Scientist: The target is a DUF4431 domain-containing protein from an unclassified Hyphomicrobium, and the binder is an 80-residue minibinder.

Target: MRRVHLAFIILLAGSAPAWACEAKAHLKYNAPVELEGTLKSGQGQHEAQGAFTYSYLELDEPVCVDGADEFNETTQNPVARIQIAGEEASKDLPFGKRVTVAGTLFAAHTMWHAEDVLIDASEVRQR

Starting binder: GKKVTEEDIKKAKELFKKHEKDPGKKPVEPSDEDLKEALRQLGEIKVEDIKSVFVFEDGNKLIYEFKLKNNKIVVVVLEK

Here is the predicted structure of the unmutated complex.
Amino acid sequence: MRRVHLAFIILLAGSAPAWACEAKAHLKYNAPVELEGTLKSGQGQHEAQGAFTYSYLELDEPVCVDGADEFNETTQNPVARIQIAGEEASKDLPFGKRVTVAGTLFAAHTMWHAEDVLIDASEVRQR
Amino acid sequence: GKKVTEEDIKKAKELFKKHEKDPGKKPVEPSDEDLKEALRQLGEIKVEDIKSVFVFEDGNKLIYEFKLKNNKIVVVVLEK
Repeated sequence: MRRVHLAFIILLAGSAPAWACEAKAHLKYNAPVELEGTLKSGQGQHEAQGAFTYSYLELDEPVCVDGADEFNETTQNPVARIQIAGEEASKDLPFGKRVTVAGTLFAAHTMWHAEDVLIDASEVRQR
Repeated sequence: GKKVTEEDIKKAKELFKKHEKDPGKKPVEPSDEDLKEALRQLGEIKVEDIKSVFVFEDGNKLIYEFKLKNNKIVVVVLEK
């Protein structure tokens, strides 16, 4: 089998300026959370695979996310969007509807991560 | 070309992240042969500069994402 080899170098922007995070809700990476908001679809770009769609929860109010995470370089707090990942993200989600998402927060670390903060969703409930 | 040592392969395998939470992107454990070729294609980038290795399957392609300690991501695509 002939191997086709491609290499792309992607310069990810460094940390944005850190501001004191003044959102009322403060959440932690790698801890269980339940979040409510509107389920929406976004468009991302992977340098090797091209455009892709992803699901995210649009929060009613921005939140601060902090705490320990292996890939938590610098989250641009506060955040108003949390990308949905995990097994629930591959299901037929009720876009445009209000949902509650339960899971564990983690920081972006691959090119498939279009938002700074993601939730490894264990459950997506429509209201 | 760049010479990839057995130690380089071992170090890179230790940086491989098995638990990947991306929807629809199945993680693939790298073989030594594929990892050696992916590391060769990195050129002047040294294994010591790599913080994490993620490998995804997409059809006939294996996509290696090397996250560097300076937070840049370098992508190498191999055909299965």

Where do they meet?

Colleague: The site is mostly loops: target residues A108 to H113, together with H46 to Q49, F71, G86 and F106. The binder covers it with three strands and nearby loops. All structures and effects on binding here are computational judgments from a predicted interface, with nothing measured.

Scientist: With the starting binder as the baseline, what does D22P do?

Colleague: Binder loop residue D22 hydrogen-bonds to target H113. The mutation is predicted to destabilize the complex greatly, and no reliable pose emerges. Proline cannot supply that side-chain bond and may also distort the loop.

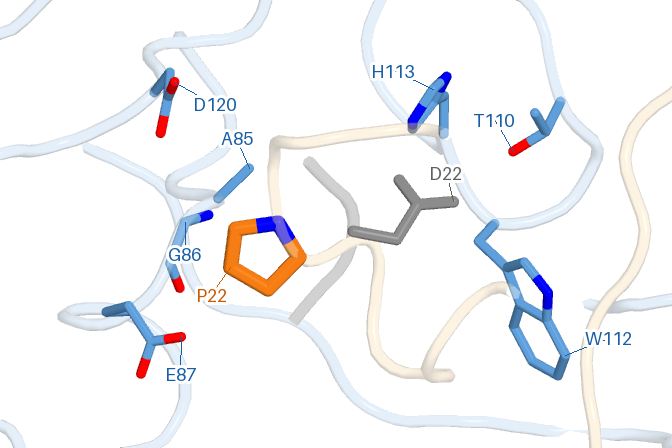
D22P laid onto the baseline pose near target W112 and H113, with the old side chain gray, the new one orange and target residues blue. These views use one predicted model apiece and draw its polar contacts as dashes; the text goes by what most predictions agree on, which may be fewer bonds.

Scientist: And D34W/E65S?

Colleague: D34, in the binder's second helix, has no steady target contact. E65, on its second strand, hydrogen-bonds to target H46 and the M111 backbone, and rests against T110 and M111. This variant scores far below the baseline, with its placement uncertain. Serine is probably too short for those bonds, though D34W may contribute.

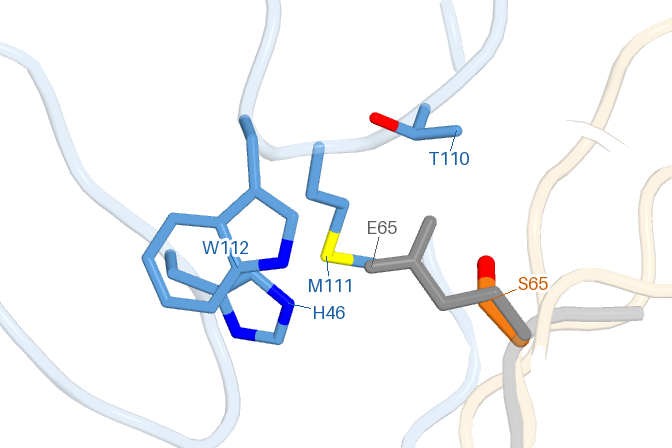
E65S overlaid on the baseline pose beside target H46, T110 and M111.

Scientist: What about Q41V?

Colleague: Q41 also lies in the binder's second helix, without a lasting target contact. Valine is computed to be unfavorable and gives no dependable pose. The contacts don't explain this, although valine generally suits helices less well.

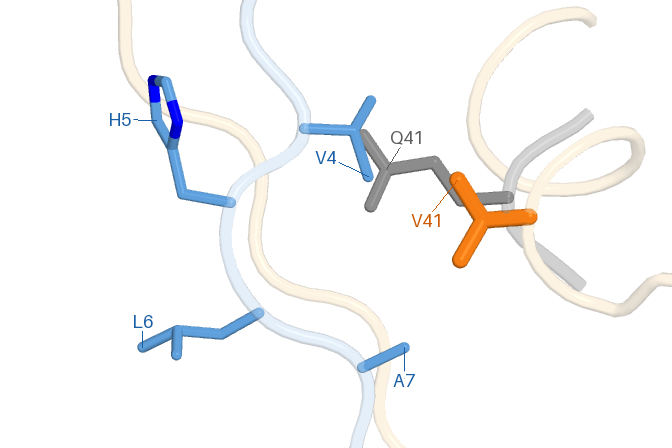
Q41V with target V4, H5, L6 and A7.

Scientist: How does F54Q fare?

Colleague: F54, on the binder's first strand, lies against target F71, H109 and T110. The variant scores far below the baseline and cannot be placed reliably. A flexible, polar glutamine is probably a poor substitute for the ring's broad nonpolar surface.

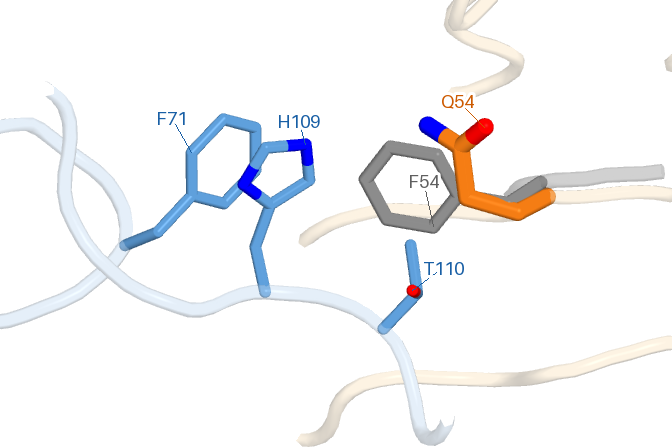
F54Q with target F71, H109 and T110.

Scientist: What happens with P23S?

Colleague: The binder's P23 sits in a loop and only grazes target G86 and S90. Serine is predicted to destabilize the complex, leaving the pose unresolved. With so little contact at stake, proline may matter by stiffening the loop.

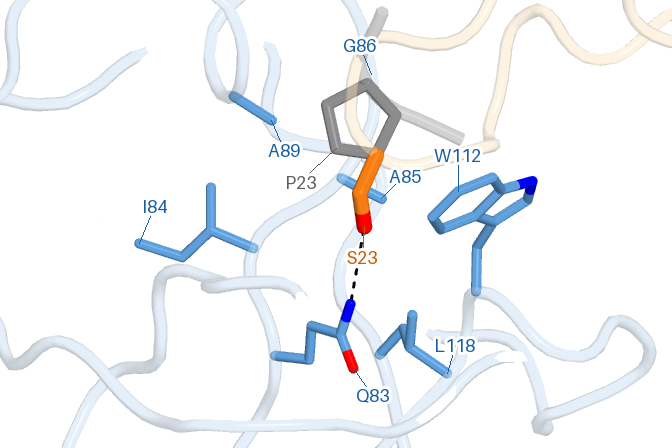
P23S with target A85, G86, A89 and W112.

Scientist: And D58S?

Colleague: D58, on the binder's first strand, hydrogen-bonds to target Q49. This mutation is computed to be favorable, so it joins the baseline. Serine keeps the bond, and binder F56 gains packing against target H46 and Q49. A smaller, uncharged partner for Q49 may let the strand settle closer.

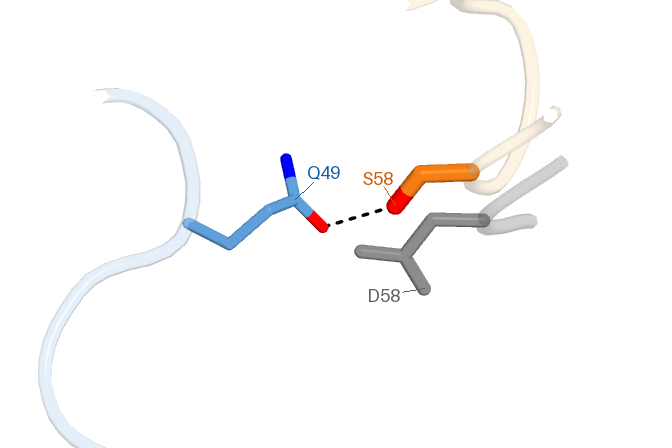
D58S beside target Q49.

Scientist: On that baseline, what does D22P/K46E do?

Colleague: Binder D22 both touches and hydrogen-bonds to target H113, while K46, in another binder loop, has no steady partner. The pair scores far below the baseline, without a trustworthy pose. D22P did likewise alone, so it could account for the loss.

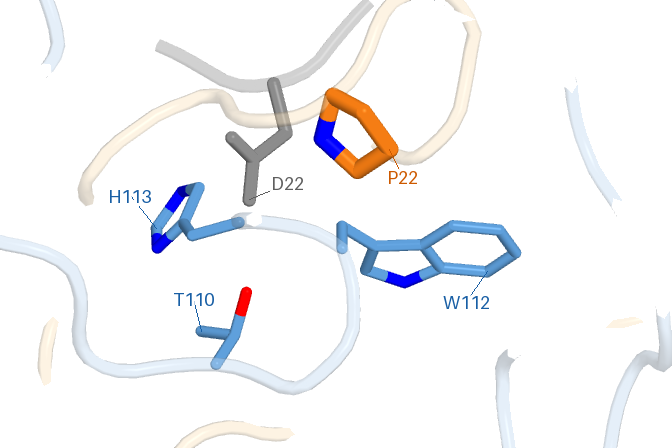
D22P with target T110, W112 and H113.

Scientist: What about F56Y?

Colleague: On the binder's first strand, F56 now contacts target H46, Q49 and W112. Tyrosine is predicted to destabilize the complex. It touches and hydrogen-bonds to W112, but the pose shifts and binder E65 loses its packing against target M111. Accommodating the hydroxyl may cost more than the new contacts return.

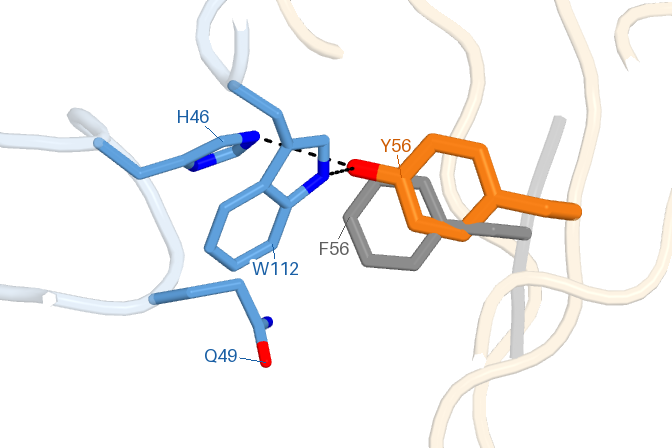
F56Y with target H46, Q49 and W112.

Scientist: And E65G?

Colleague: Binder E65 bridges target H46 and the M111 backbone. Glycine is computed to be strongly unfavorable, and the binder has no clear placement. This isolates position 65: removing the side chain presumably sacrifices both bonds and the packing, and may loosen the strand.

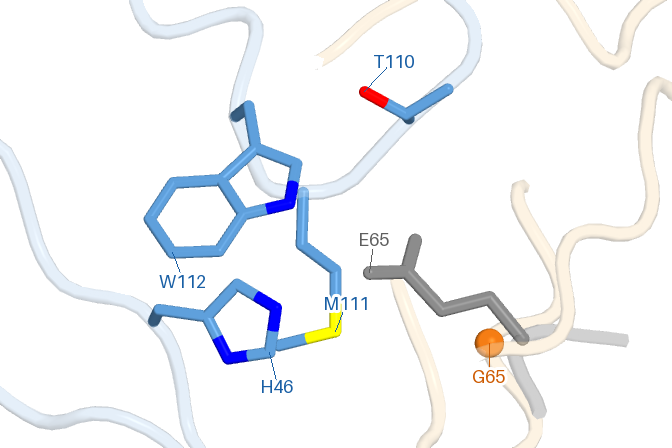
E65G with target H46, T110 and M111.

Scientist: How does K21E come out?

Colleague: Binder loop residue K21 forms a backbone-to-backbone hydrogen bond with target G86, leans on F106 and makes a salt bridge with D120. The variant scores far below the baseline, with no reliable pose. The reversed charge probably repels D120.

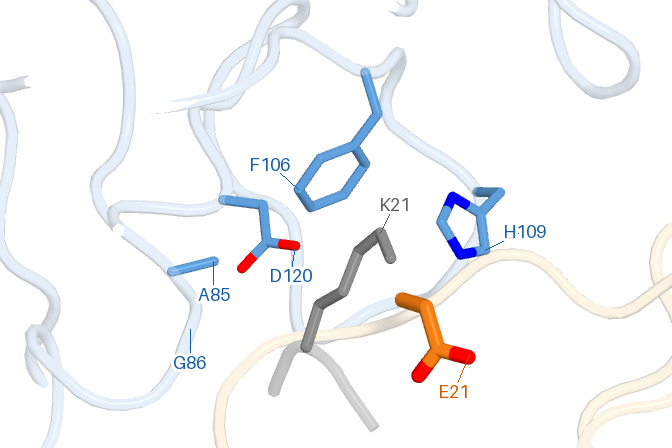
K21E laid onto the baseline pose near target G86, F106 and D120.

Scientist: What does F56V do?

Colleague: It replaces the binder ring that meets target H46, Q49 and W112. The mutation is computed to be unfavorable. Valine holds no steady target contact, so although it suits strands, it seems too short here.

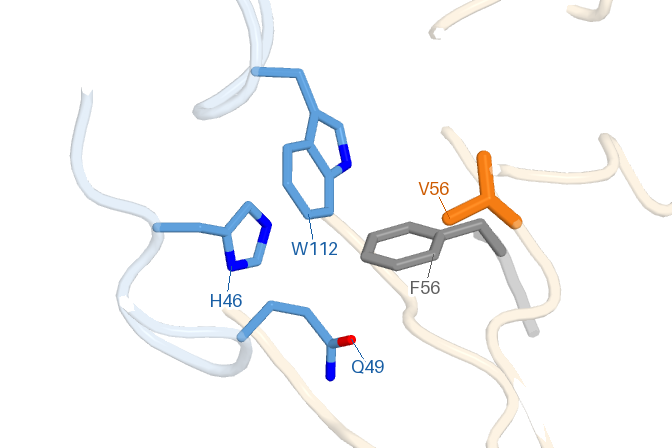
F56V with target H46, Q49 and W112.

Scientist: And F54L/E65K?

Colleague: In this baseline, binder F54 touches target T110, and E65 bonds to target H46 and M111. Together the mutations are predicted to destabilize the complex severely, leaving the pose uncertain. Lysine's side chain cannot accept hydrogen bonds as glutamate's does, a plausible cause, but leucine's share is unknown.

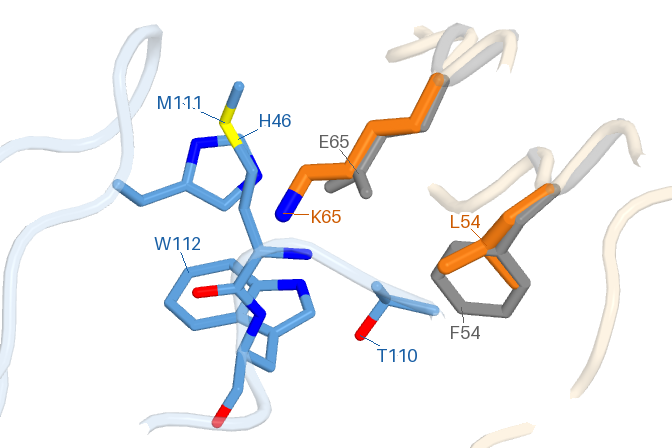
F54L/E65K overlaid on the baseline pose by target H46, T110, M111 and W112.

Scientist: What about I73V?

Colleague: I73, on the binder's third strand, nestles against target T110 and M111. Valine scores far below the baseline and yields no dependable pose. It is only one carbon smaller, which suggests that this patch needs a close fit.

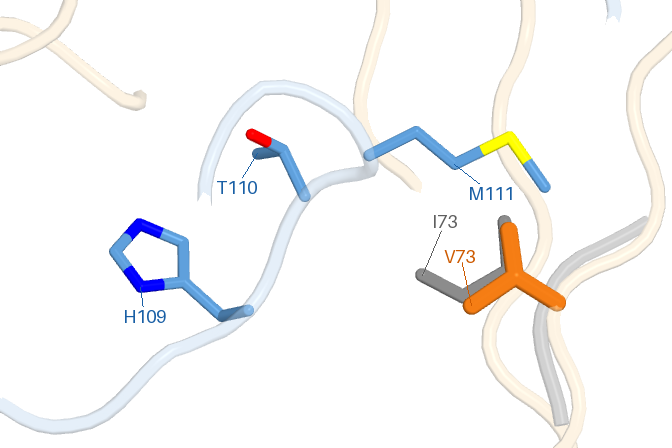
I73V with target H109, T110 and M111.

Scientist: How does K17T/E65F fare?

Colleague: Binder loop residue K17 rests on target F71, while E65 has its bonds to target H46 and M111. The combination is computed to be highly unfavorable, with placement unresolved. A bulky ring unable to make those bonds is a likely cause, though K17T may add to it.

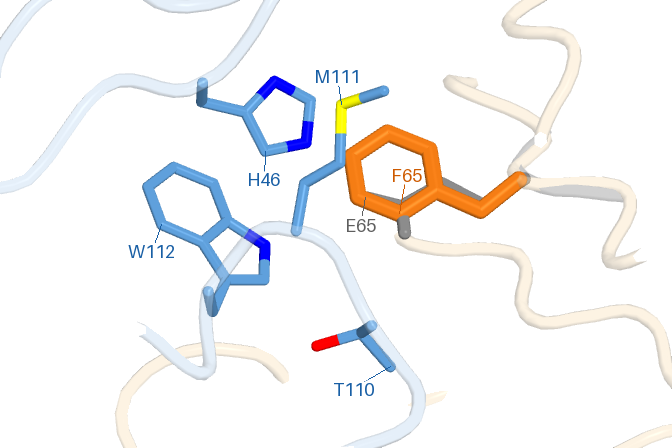
E65F laid onto the baseline pose near target H46, T110 and M111.

Scientist: And D22F?

Colleague: This replaces the binder aspartate bonded to target H113. It scores below the baseline. Phenylalanine finds no steady partner, and the pose shifts. Binder F54 and F56 gain packing, but K21 leaves target G86 and F106, and binder K51 loses its salt bridge to target E73. The aspartate probably helps hold its loop in place.

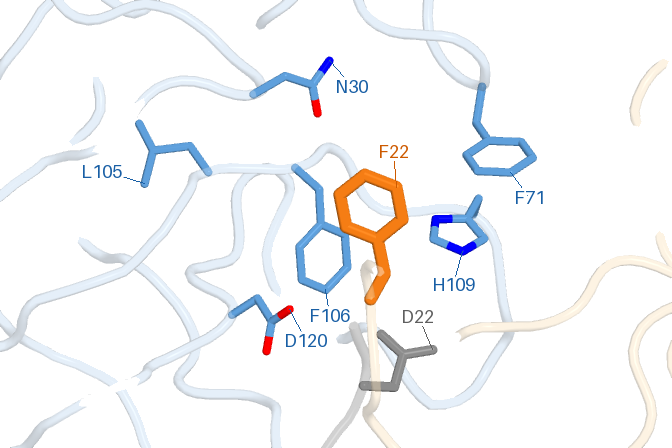
D22F, with the old binder laid onto the new pose, near target F71, F106 and H109.

Scientist: What happens with H19R/E65Q?

Colleague: Binder loop residue H19 has no regular target contact, whereas E65 links target H46 and M111. The pair is predicted to destabilize the complex greatly, and no clear pose results. Glutamine is about glutamate's size, hinting that the charge matters, but H19R clouds that inference.

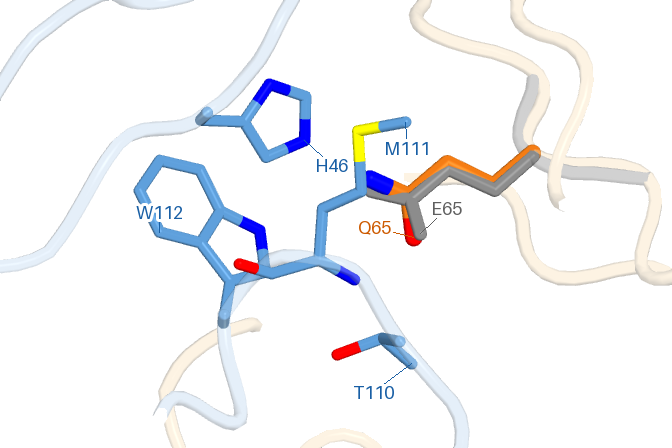
E65Q overlaid on the baseline pose beside target H46, T110 and M111.

Scientist: What about K25I/S58N?

Colleague: Binder loop residue K25 lies against target W112, and S58 hydrogen-bonds to target Q49. This variant is computed to be unfavorable. Both contacts survive, and binder H19 reaches target F106 and H113, but the shifted pose takes binder F56 off H46 and Q49 and breaks binder K51's salt bridge. Asparagine may undo serine's closer fit, though neither mutation is isolated.

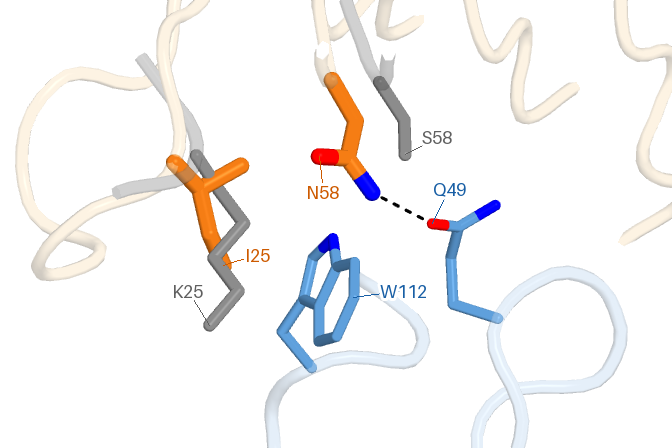
K25I/S58N with target Q49 and W112.

Scientist: And F56M?

Colleague: Binder F56 again starts against target H46, Q49 and W112. Methionine scores about level with the baseline, which keeps phenylalanine. Of the three contacts, only W112 remains, while binder K51 trades its salt bridge for a bond to the backbone of target F71. Taken with valine and tyrosine, this suggests that a large, wholly nonpolar side chain is enough.

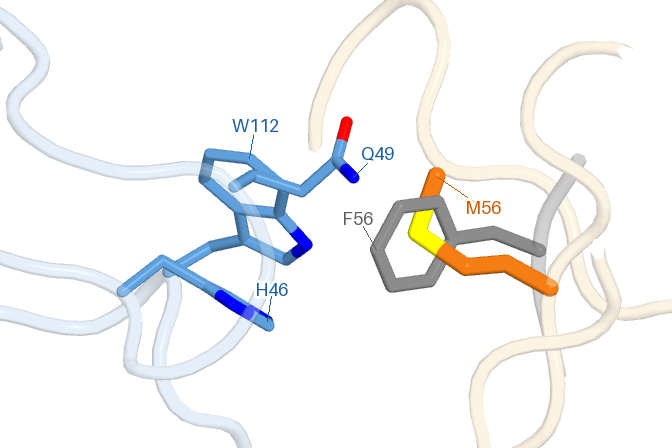
F56M with target H46, Q49 and W112.

Scientist: What does K21T/K67Q do?

Colleague: Binder K21 contacts target G86, F106 and D120. K67, on the binder's second strand, hydrogen-bonds to the backbones of target F71 and A108. The pair is predicted to stabilize the complex greatly and becomes the baseline.

T21 gives up D120, keeps G86 and F106, and adds a hydrogen bond to target H113. Q67 keeps the F71 bond, loses A108 and touches target H109. The pose shifts, bringing binder K17 onto target T110 and binder F54 onto target W112. Shorter, neutral polar side chains may seat the binder better, but neither mutation can be credited alone.

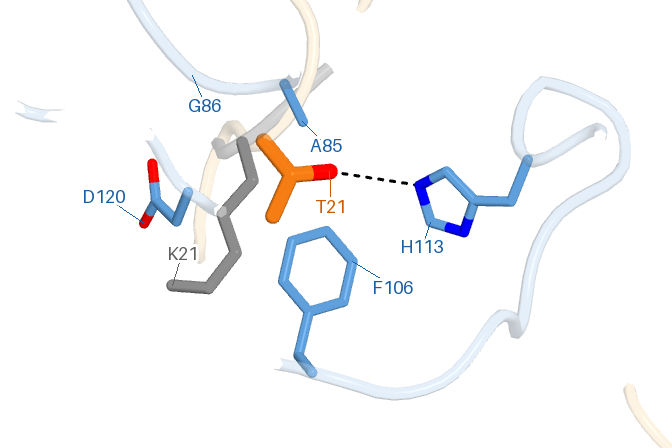
K21T with target G86, F106, H113 and D120.

Scientist: Which design is best overall?

Colleague: The one carrying K21T/D58S/K67Q. It scores far above the starting binder, and its interface is predicted with confidence.

Its sequence is: GKKVTEEDIKKAKELFKKHETDPGKKPVEPSDEDLKEALRQLGEIKVEDIKSVFVFESGNKLIYEFQLKNNKIVVVVLEK

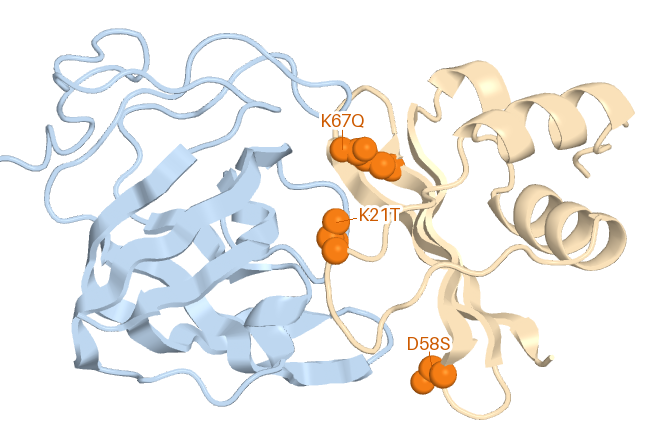
The whole final complex, with the target pale blue, the binder pale orange and side chains that differ from the start as orange spheres.

Scientist: So what does this target want from a binder?

Colleague: On the binder's strands, the predictions favor glutamate at 65, bonded to target H46 and the M111 backbone; every variant replacing it scores far lower. Around it they favor substantial nonpolar side chains: phenylalanine at 54 against target T110 and W112, isoleucine at 73 against T110 and M111, and phenylalanine or methionine at 56, reaching W112.

Beyond that patch they favor compact polar partners: aspartate at binder position 22 for target H113, followed by proline at 23, and serine at 58 for target Q49. Threonine at 21 and glutamine at 67 are favored as a pair.

They argue against a negative charge at binder position 21, proline or phenylalanine at 22, glutamine at 54, tyrosine at 56, and shortening 56 or 73 to valine. Even positions without a steady contact deserve care, as Q41V suggests.